Interface mutations in a nanobody modelled against Cmr5

The nanobody covered a mostly helical surface near the N-terminus of Cmr5, a CRISPR type III-B/RAMP module-associated protein from Bacillota. Two helical stretches formed the site, with valine and isoleucine side chains lying among glutamates and lysines. All structures were computed, and every effect came from comparing predicted interfaces rather than from measurement.

Target sequence: MKITIEMSEVAYEIAKKVYSGKHTRTEGKIEINKITGMNEGSAQAFITIFLAMMNGEVYKRAFNNETNRLLFERIKRDFGNEYYIKALDAAQQHVYYYSTLDKGNLVGLQSIINEMRS

Starting nanobody: QVQLVESGGGLVQAGGSLRLSCAASRRASSFNWMAWFRQAPGKEREFVAKILNYIDYTTYGDSVKGRFTISRDNAEYLVYLQMDSLKPEDTAVYYCAARVRPGVGNSPEYYDYWGQGTQVTVSS

Computed backbone of the complex, before any changes:
């Protein structure tokens, strides 16, 4: 199923409950699927990516450019500039990771990172 | 059987405020979404606002954003629509709706249960 921006907005709100400890990763995955219809694999990936962004750590799954932009904007809104920088650092590490796979480059995501750091 | 009953409609002058209520026969947690729609004469039903019962996530139609607020009571049997800065173009029948099925779309066909509506008339 195509992941829409509103599915990602709701998934982000649920992922925050996982980050705060109110939900386990499994509970968050199930709730994202139940509410939005996002498949469980994508829901799990969403949570993984969000948590990596919050910790400034590399992640290895990718979402569309709309969802990446949403995550950066919402993390800045809700957690402030420190976490915004961490999220951009995590995404930069993902771009580097992807480039080592000989599958091309993530030009769209790199452009978003450059824009948001400026 | 799910029943939704709207109340609080009436006549109000432009610039005024009105608060609509939707009483549900089941706890709001029985539904994924509760929403308000409206229909002016000769027009299609228009999405106004929705609230996700699992968390305090809300979204609004562009024409009401910043003026209307959707909320629910602590017992989760009531959903409210606070309407501020009312305009004559807000005149419509307002419907409460509930959605059980997964998804996030705002189209009326995605909503499983409907109230009978309450009239709001905004005079100039």
């Amino acid at each position: 199923m195509k992941i829409t921006i509103e599915m990602s907005e709701v998934a982000y709100e649920i992922a925050k409950k996982v980050y705060s400890g109110k939900h386990t990763r499994t509970e968050g995955k199930i709730e994202i699927n139940k509410i939005t219809g996002m498949n469980e694999g994508s829901a799990q990936a969403f949570i993984t990516i969000f948590l990596a962004m919050m910790n400034g750590e590399v992640y290895k799954r990718a979402f569309n450019n709309e969802t990446n932009r949403l995550l950066f904007e919402r993390i800045k809104r809700d957690f402030g500039n420190e976490y915004y920088i961490k999220a951009l650092d995590a995404a930069q590490q993902h771009v580097y990771y992807y480039s080592t796979l000989d599958k091309g480059n993530l030009v769209g995501l790199q452009s978003i990172i450059n824009e948001m750091r400026s | 059987q799910v029943q939704l009953v709207e109340s609080g409609g009436g006549l109000v002058q432009a610039g005024g405020s009105l608060r609509l209520s939707c009483a549900a026969s089941r706890r709001a947690s029985s539904f994924n979404w509760m929403a308000w729609f409206r229909q002016a004469p000769g027009k299609e039903r228009e999405f106004v606002a929705k609230i996700l019962n699992y968390i305090d996530y809300t979204t609004y139609g562009d024409s009401v954003k910043g003026r209307f607020t959707i909320s629910r009571d602590n017992a989760e049997y009531l959903v409210y629509l606070q309407m501020d800065s009312l305009k004559p173009e807000d005149t419509a029948v307002y419907y409460c709706a509930a959605r059980v099925r997964p998804g996030v779309g705002n189209s009326p066909e995605y909503y499983d249960y409907w109230g009978q509506g309450t009239q709001v008339t905004v005079s100039s």

Residues were numbered sequentially along each chain, without an antibody numbering scheme. Each round mutated the working design, the best one up to that point, and was compared with it.

Round 1 combined Asn32Asp in CDR1 with Tyr57His in CDR2. Asn32 had hydrogen-bonded to the backbone of target Lys34 and touched Ile35, while Tyr57 had hydrogen-bonded to target Glu9 and lain against Glu9 and Val10. The predicted consequence for complex formation was a large loss. No reliable pose emerged. Aspartate lacks asparagine's hydrogen-bond donor and histidine has less reach than tyrosine, so either could have contributed.

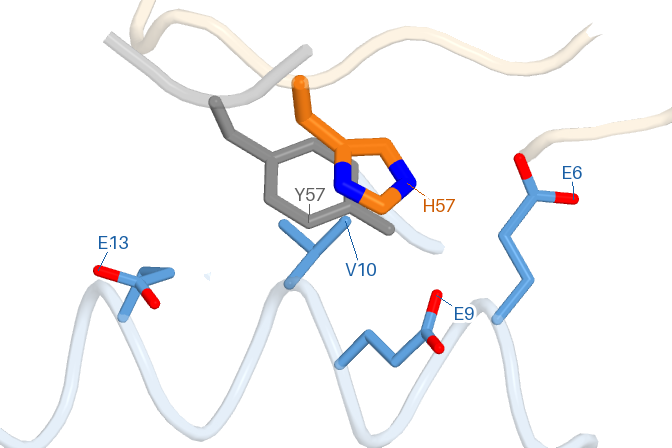
Tyr57His near target Glu6, Glu9, Val10 and Glu13, with the old side chain gray, the new one orange and target residues blue. Each close-up shows one of several predicted models, with close polar atoms joined by dashes; the text goes by what most predictions agree on, which may be fewer bonds.

Round 2 tested Leu52Tyr in CDR2, where leucine had rested on target Ile35. The variant was predicted to bind worse. It could not be placed with confidence, perhaps because the space beside Ile35 was too small for an aromatic ring.

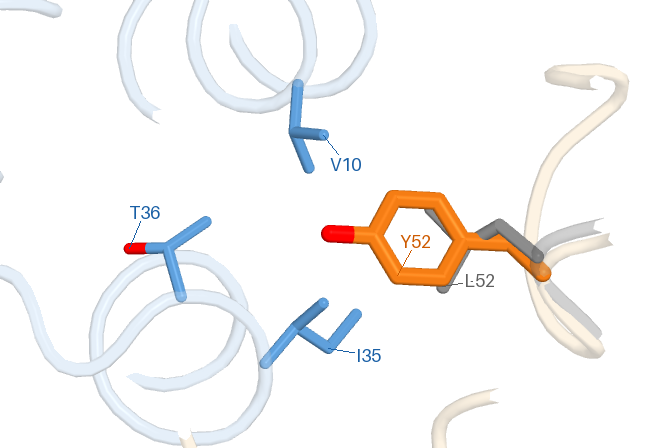
Leu52Tyr near target Val10, Ile35 and Thr36.

Round 3 paired Tyr54Met in CDR2 with Pro102Glu in CDR3. Tyr54 had packed against target Ile14, Glu31 and Ile35, and Pro102 against target Lys34. Modelled binding fell short of the working design. Met54 made no lasting contact and Glu102 lay against target Gly37. Methionine may have surrendered the ring's packing without offering anything in return, although this pair alone could not separate the two effects.

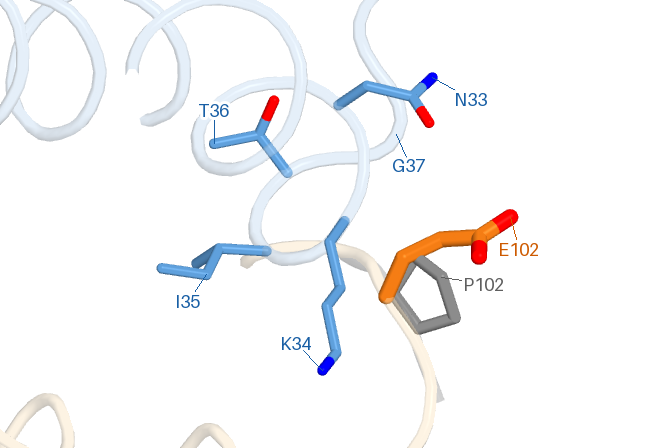
Pro102Glu beside target residues Asn33 to Gly37.

Round 4 introduced Pro102Leu and Gly103Phe. Pro102 had touched target Lys34, and Gly103 had formed a backbone-to-backbone hydrogen bond with target Ile35. The computed effect on binding was a large loss. The complex had no dependable pose, possibly because a loop that approached the target so closely could not take the added bulk.

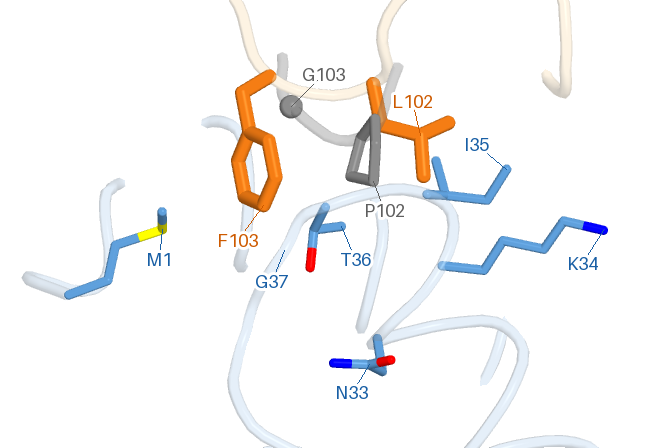
Pro102Leu and Gly103Phe with target Met1 and Asn33 to Gly37.

Round 5 made Pro102Val alone, replacing the ring that had lain against target Lys34. The model indicated that this variant probably bound worse. Its placement was uncertain, and a branched hydrophobic side chain may have suited this exposed, largely polar edge poorly.

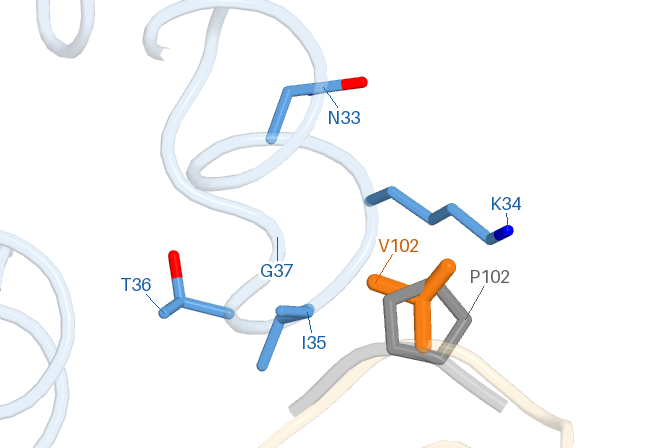
Pro102Val beside target residues Asn33 to Gly37.

Round 6 combined Ile55Trp in CDR2 with Val104Asn in CDR3. Ile55 had contacted target Glu13 and Lys17, and Val104 had nestled against target Glu6, Met7 and Thr36. Predicted binding lagged far behind the working design. No trustworthy pose was found. Crowding by tryptophan and the loss of nonpolar packing at 104 were both plausible causes.

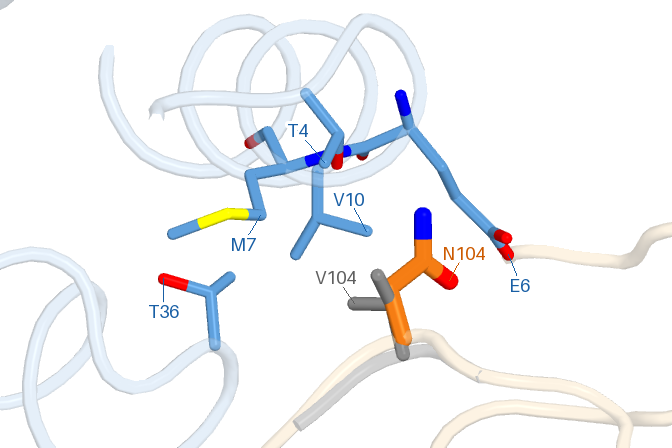
Val104Asn, with the variant laid onto the earlier design's pose, near target Thr4, Glu6, Met7, Val10 and Thr36.

Round 7 tested Tyr57Ser, removing the side chain that had covered target Glu9 and Val10 and hydrogen-bonded to Glu9. The result was a large loss in predicted binding. The nanobody had no well-defined position, probably because serine kept a hydroxyl but lacked the ring needed to reach and cover the helix.

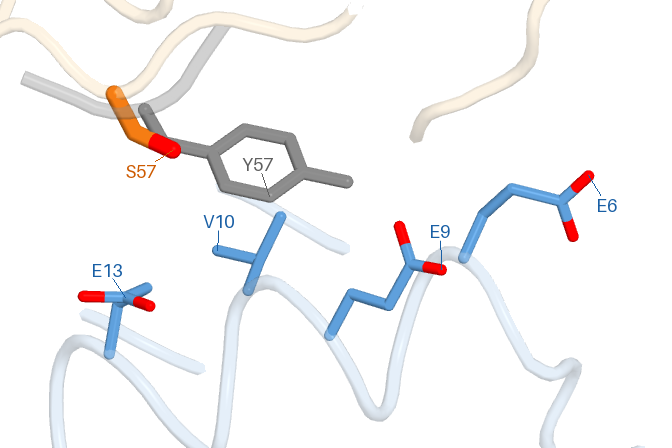
Tyr57Ser near target Glu6, Glu9, Val10 and Glu13.

Round 8 examined Pro102Leu by itself, again at the contact with target Lys34. The variant was expected to bind far worse. It gave no reliable pose, so leucine was sufficient for a loss like that of round 4, and the effect of Gly103Phe remained unknown.

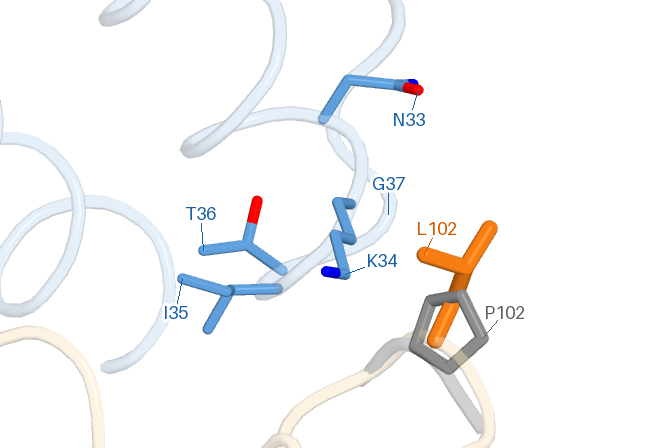
Pro102Leu beside target residues Asn33 to Gly37.

Round 9 isolated Pro102Glu, exchanging the proline on target Lys34 for an acidic residue. Modelled binding roughly matched the working design, and the mutation was not kept. Glu102 lay against target Thr36 and Gly37, while Tyr54 lost touch with target Ile35. Proline was therefore replaceable, perhaps best by a polar residue, and Tyr54Met became the likelier cause of the loss in round 3.

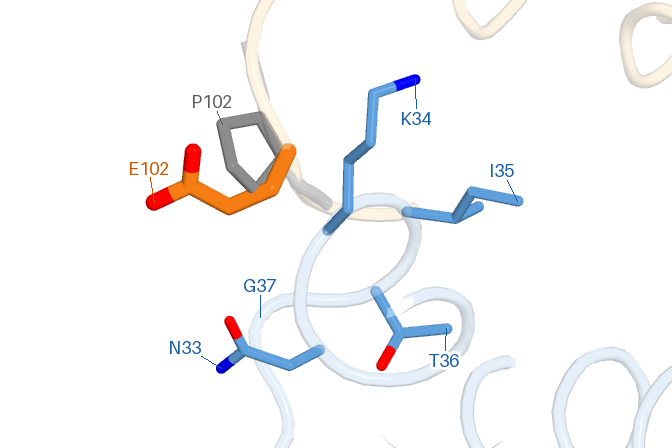
Pro102Glu beside target residues Asn33 to Gly37.

Round 10 joined Tyr54His and Tyr57Trp. The first tyrosine had contacted target Ile14, Glu31 and Ile35, and the second target Glu9 and Val10. The predicted consequence for the complex was a loss. His54 touched only Ile35, and Trp57 lay on target Glu6 and Glu9 without the Val10 contact or the hydrogen bond to Glu9. Keeping both positions aromatic was not enough, although neither mutation could be singled out.

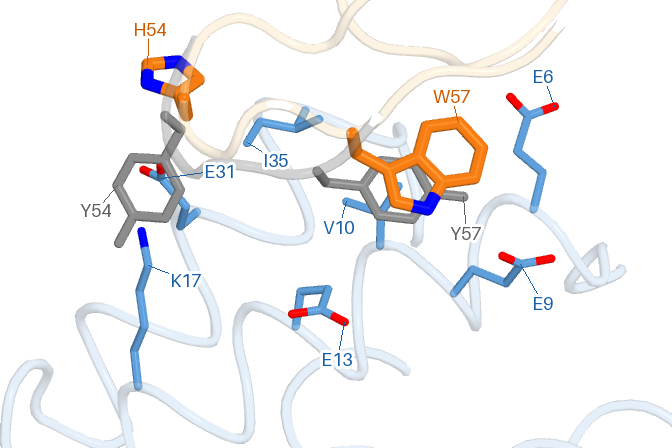
Tyr57Trp and Tyr54His with target Glu6, Glu9, Val10, Glu13, Lys17, Glu31 and Ile35.

Round 11 tested Tyr54Thr, at the ring that had spanned target Ile14, Glu31 and Ile35. The variant was predicted to bind far better and became the working design. Thr54 hydrogen-bonded to Glu31, and binder Asn32 gained a further hydrogen bond to target Lys34. A short side chain with a well-placed hydroxyl apparently suited the carboxylate better than a large ring did. Neither methionine nor histidine had made this bond.

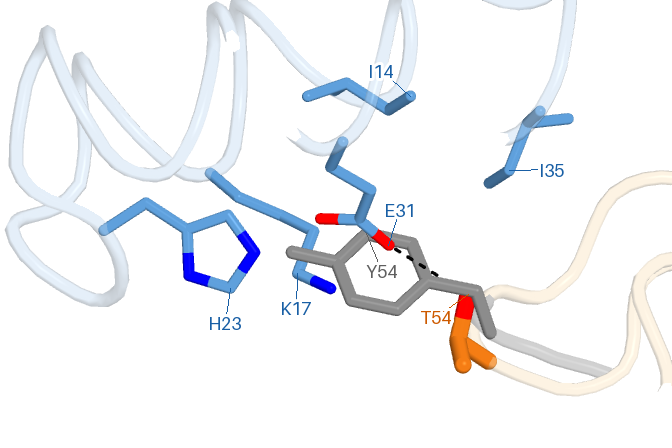
Tyr54Thr with target Ile14, Lys17, His23, Glu31 and Ile35.

Round 12 combined Leu52Ala and Ile55Val. In the working design, Leu52 touched target Val10 and Ile35, and Ile55 touched target Glu13 and Lys17. Computed binding surpassed the working design, and both mutations were carried forward. Ala52 only grazed Ile35, while Val55 kept the earlier contacts and added target Ile14. Binder Trp33 gained a hydrogen bond to the Ile35 backbone, and Asn32 lost its recently acquired bond to Lys34. Smaller side chains may have let the nanobody settle closer, but the credit belonged to the pair.

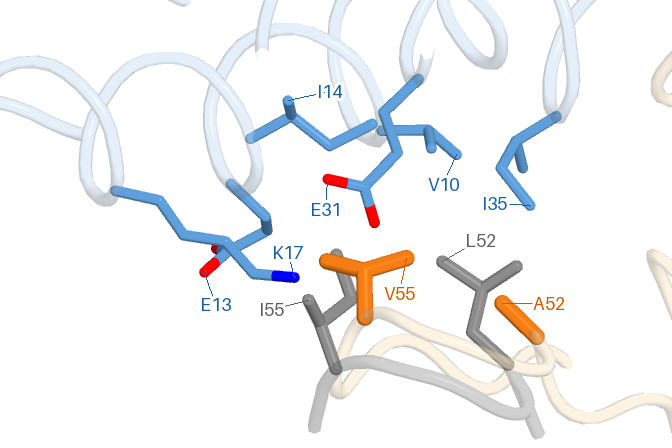
Ile55Val and Leu52Ala with target Val10, Glu13, Ile14, Lys17, Glu31 and Ile35.

Round 13 made Met34Ile in CDR1, at a binder residue with no persistent target contact. It made essentially no difference to predicted binding and was not retained. Isoleucine also stayed clear of the target, as expected for a position that usually faces the nanobody's core.

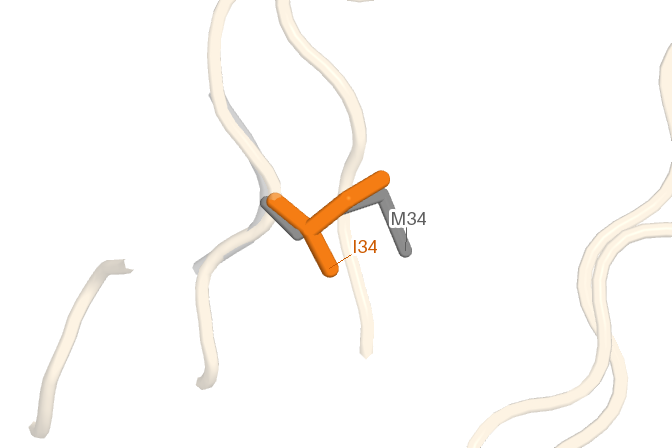
Met34Ile, with no target residue close enough to be drawn.

Round 14 tested Pro102Ser, where proline still rested on target Lys34. The variant was modelled as binding about equally well and was set aside. Ser102 hydrogen-bonded to the Lys34 backbone, and binder Asn32 regained its additional bond to Lys34. These bonds may merely have offset the packing and rigidity of proline.

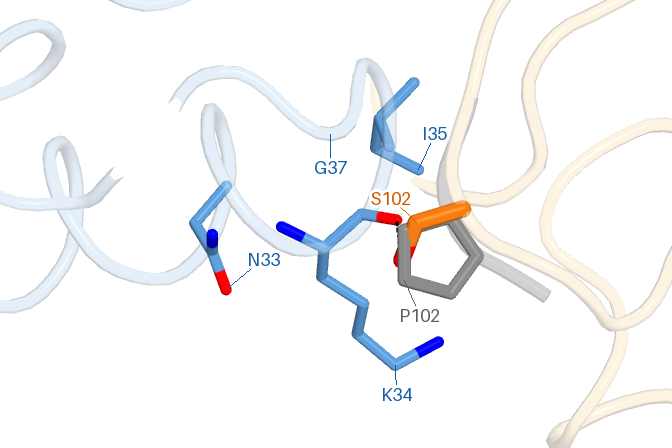
Pro102Ser near target Asn33, Lys34, Ile35 and Gly37.

Round 15 introduced Tyr111Phe in CDR3, where tyrosine had made no sustained contact with Cmr5. Predicted binding paralleled the working design, which was kept. Phenylalanine likewise remained off the interface, so the hydroxyl seemed to matter little.

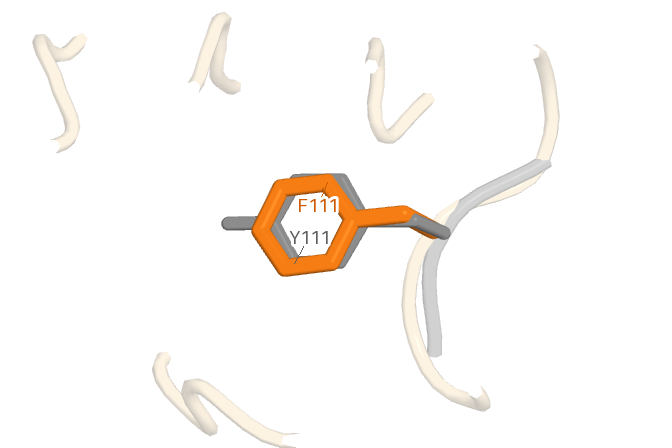
Tyr111Phe, with no target residue close enough to be drawn.

Round 16 paired Pro102Tyr with Gly103Arg, altering the contact with target Lys34 and the residue whose backbone bonded to target Ile35. The computed consequence for binding was a loss. Tyr102 hydrogen-bonded to target Glu6 and packed against Glu6, Met7 and Thr36, but Arg103 found no stable partner and the backbone bond disappeared. Binder Val104 lost Glu6 and Met7, and Val55 lost target Lys17. The loop appeared to have rearranged, with tyrosine taking Val104's place at the expense of established contacts.

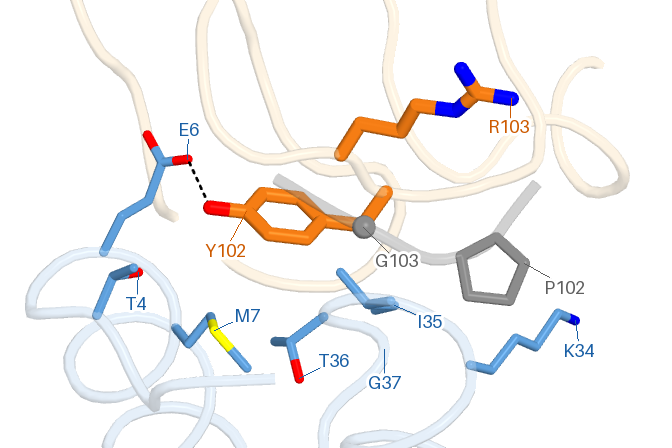
Pro102Tyr and Gly103Arg with target Thr4, Glu6, Met7 and Lys34 to Gly37.

Round 17 combined Pro102Ser, at the contact with target Lys34, and Tyr111Phe, away from the interface. The variant was expected to bind about as well as the working design and was not adopted. The hydrogen bonds of round 14 reappeared and Phe111 again made no lasting contact, consistent with two independent, neutral mutations.

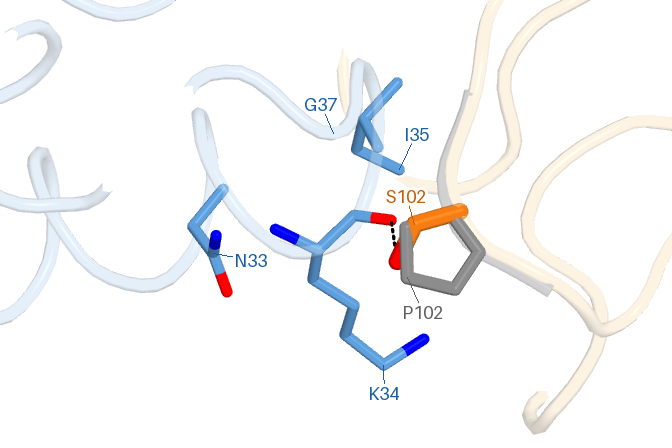
Pro102Ser near target Asn33, Lys34, Ile35 and Gly37.

Round 18 returned to Tyr57Ser, now in a design where tyrosine packed against target Glu6, Glu9 and Val10. Modelled binding fell far below the working design. Ser57 scarcely reached Val10 and Val55 lost target Ile14, which a new hydrogen bond from binder Thr59 to Glu6 did not make up for. Because Tyr57 no longer hydrogen-bonded to Glu9 in this background, the ring's packing was probably its main contribution.

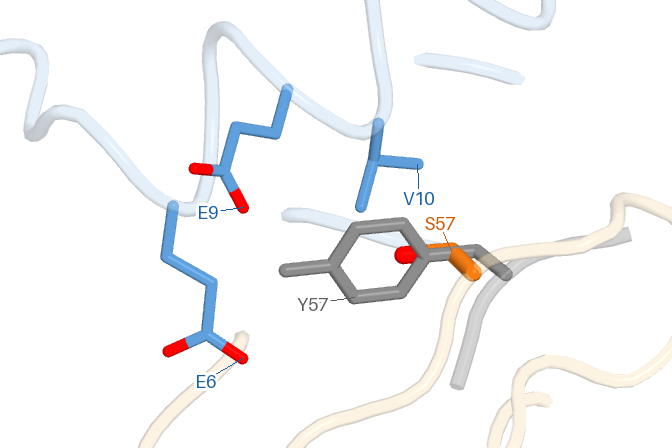
Tyr57Ser near target Glu6, Glu9 and Val10.

The best design overall was that of round 12, carrying Leu52Ala, Tyr54Thr and Ile55Val. It had a confidently modelled interface and was predicted to bind far better than the starting nanobody.

Final nanobody: QVQLVESGGGLVQAGGSLRLSCAASRRASSFNWMAWFRQAPGKEREFVAKIANTVDYTTYGDSVKGRFTISRDNAEYLVYLQMDSLKPEDTAVYYCAARVRPGVGNSPEYYDYWGQGTQVTVSS

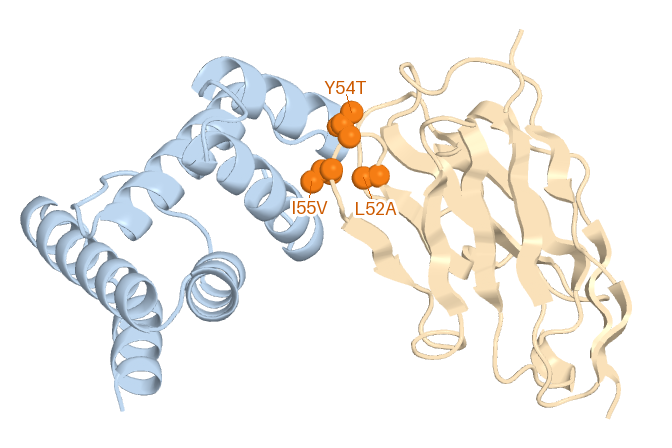
The whole final complex, with the target pale blue, the binder pale orange and side chains that differ from the start as orange spheres.

Taken together, the predictions favored a binder that combined compact CDR2 side chains with one well-placed aromatic ring. Position 57 was best served by tyrosine, spread over target Glu6, Glu9 and Val10. Position 54 favored threonine, which bonded to target Glu31 and, in the final model, through its backbone to target Lys17. Alanine at 52 and valine at 55 were favored as a pair, with valine against target Glu13, Ile14 and Lys17.

The rest of the modelled interface came from the starting design. Binder Asn32 bonded to the backbone of target Lys34, and binder Trp33 and Gly103 to that of Ile35, with Trp33 also covering Val10 and Ile35. Binder Lys50 formed a salt bridge with target Glu6, and Val104 packed against Glu6, Met7 and Thr36. None of these residues was mutated alone, so the case for keeping them rested mainly on their contacts. Position 102 accepted proline, serine or glutamate. The predictions argued against valine or leucine there, tyrosine at 52 and serine at 57, and, less conclusively, against methionine at 54 and bulky residues at 55 or 103.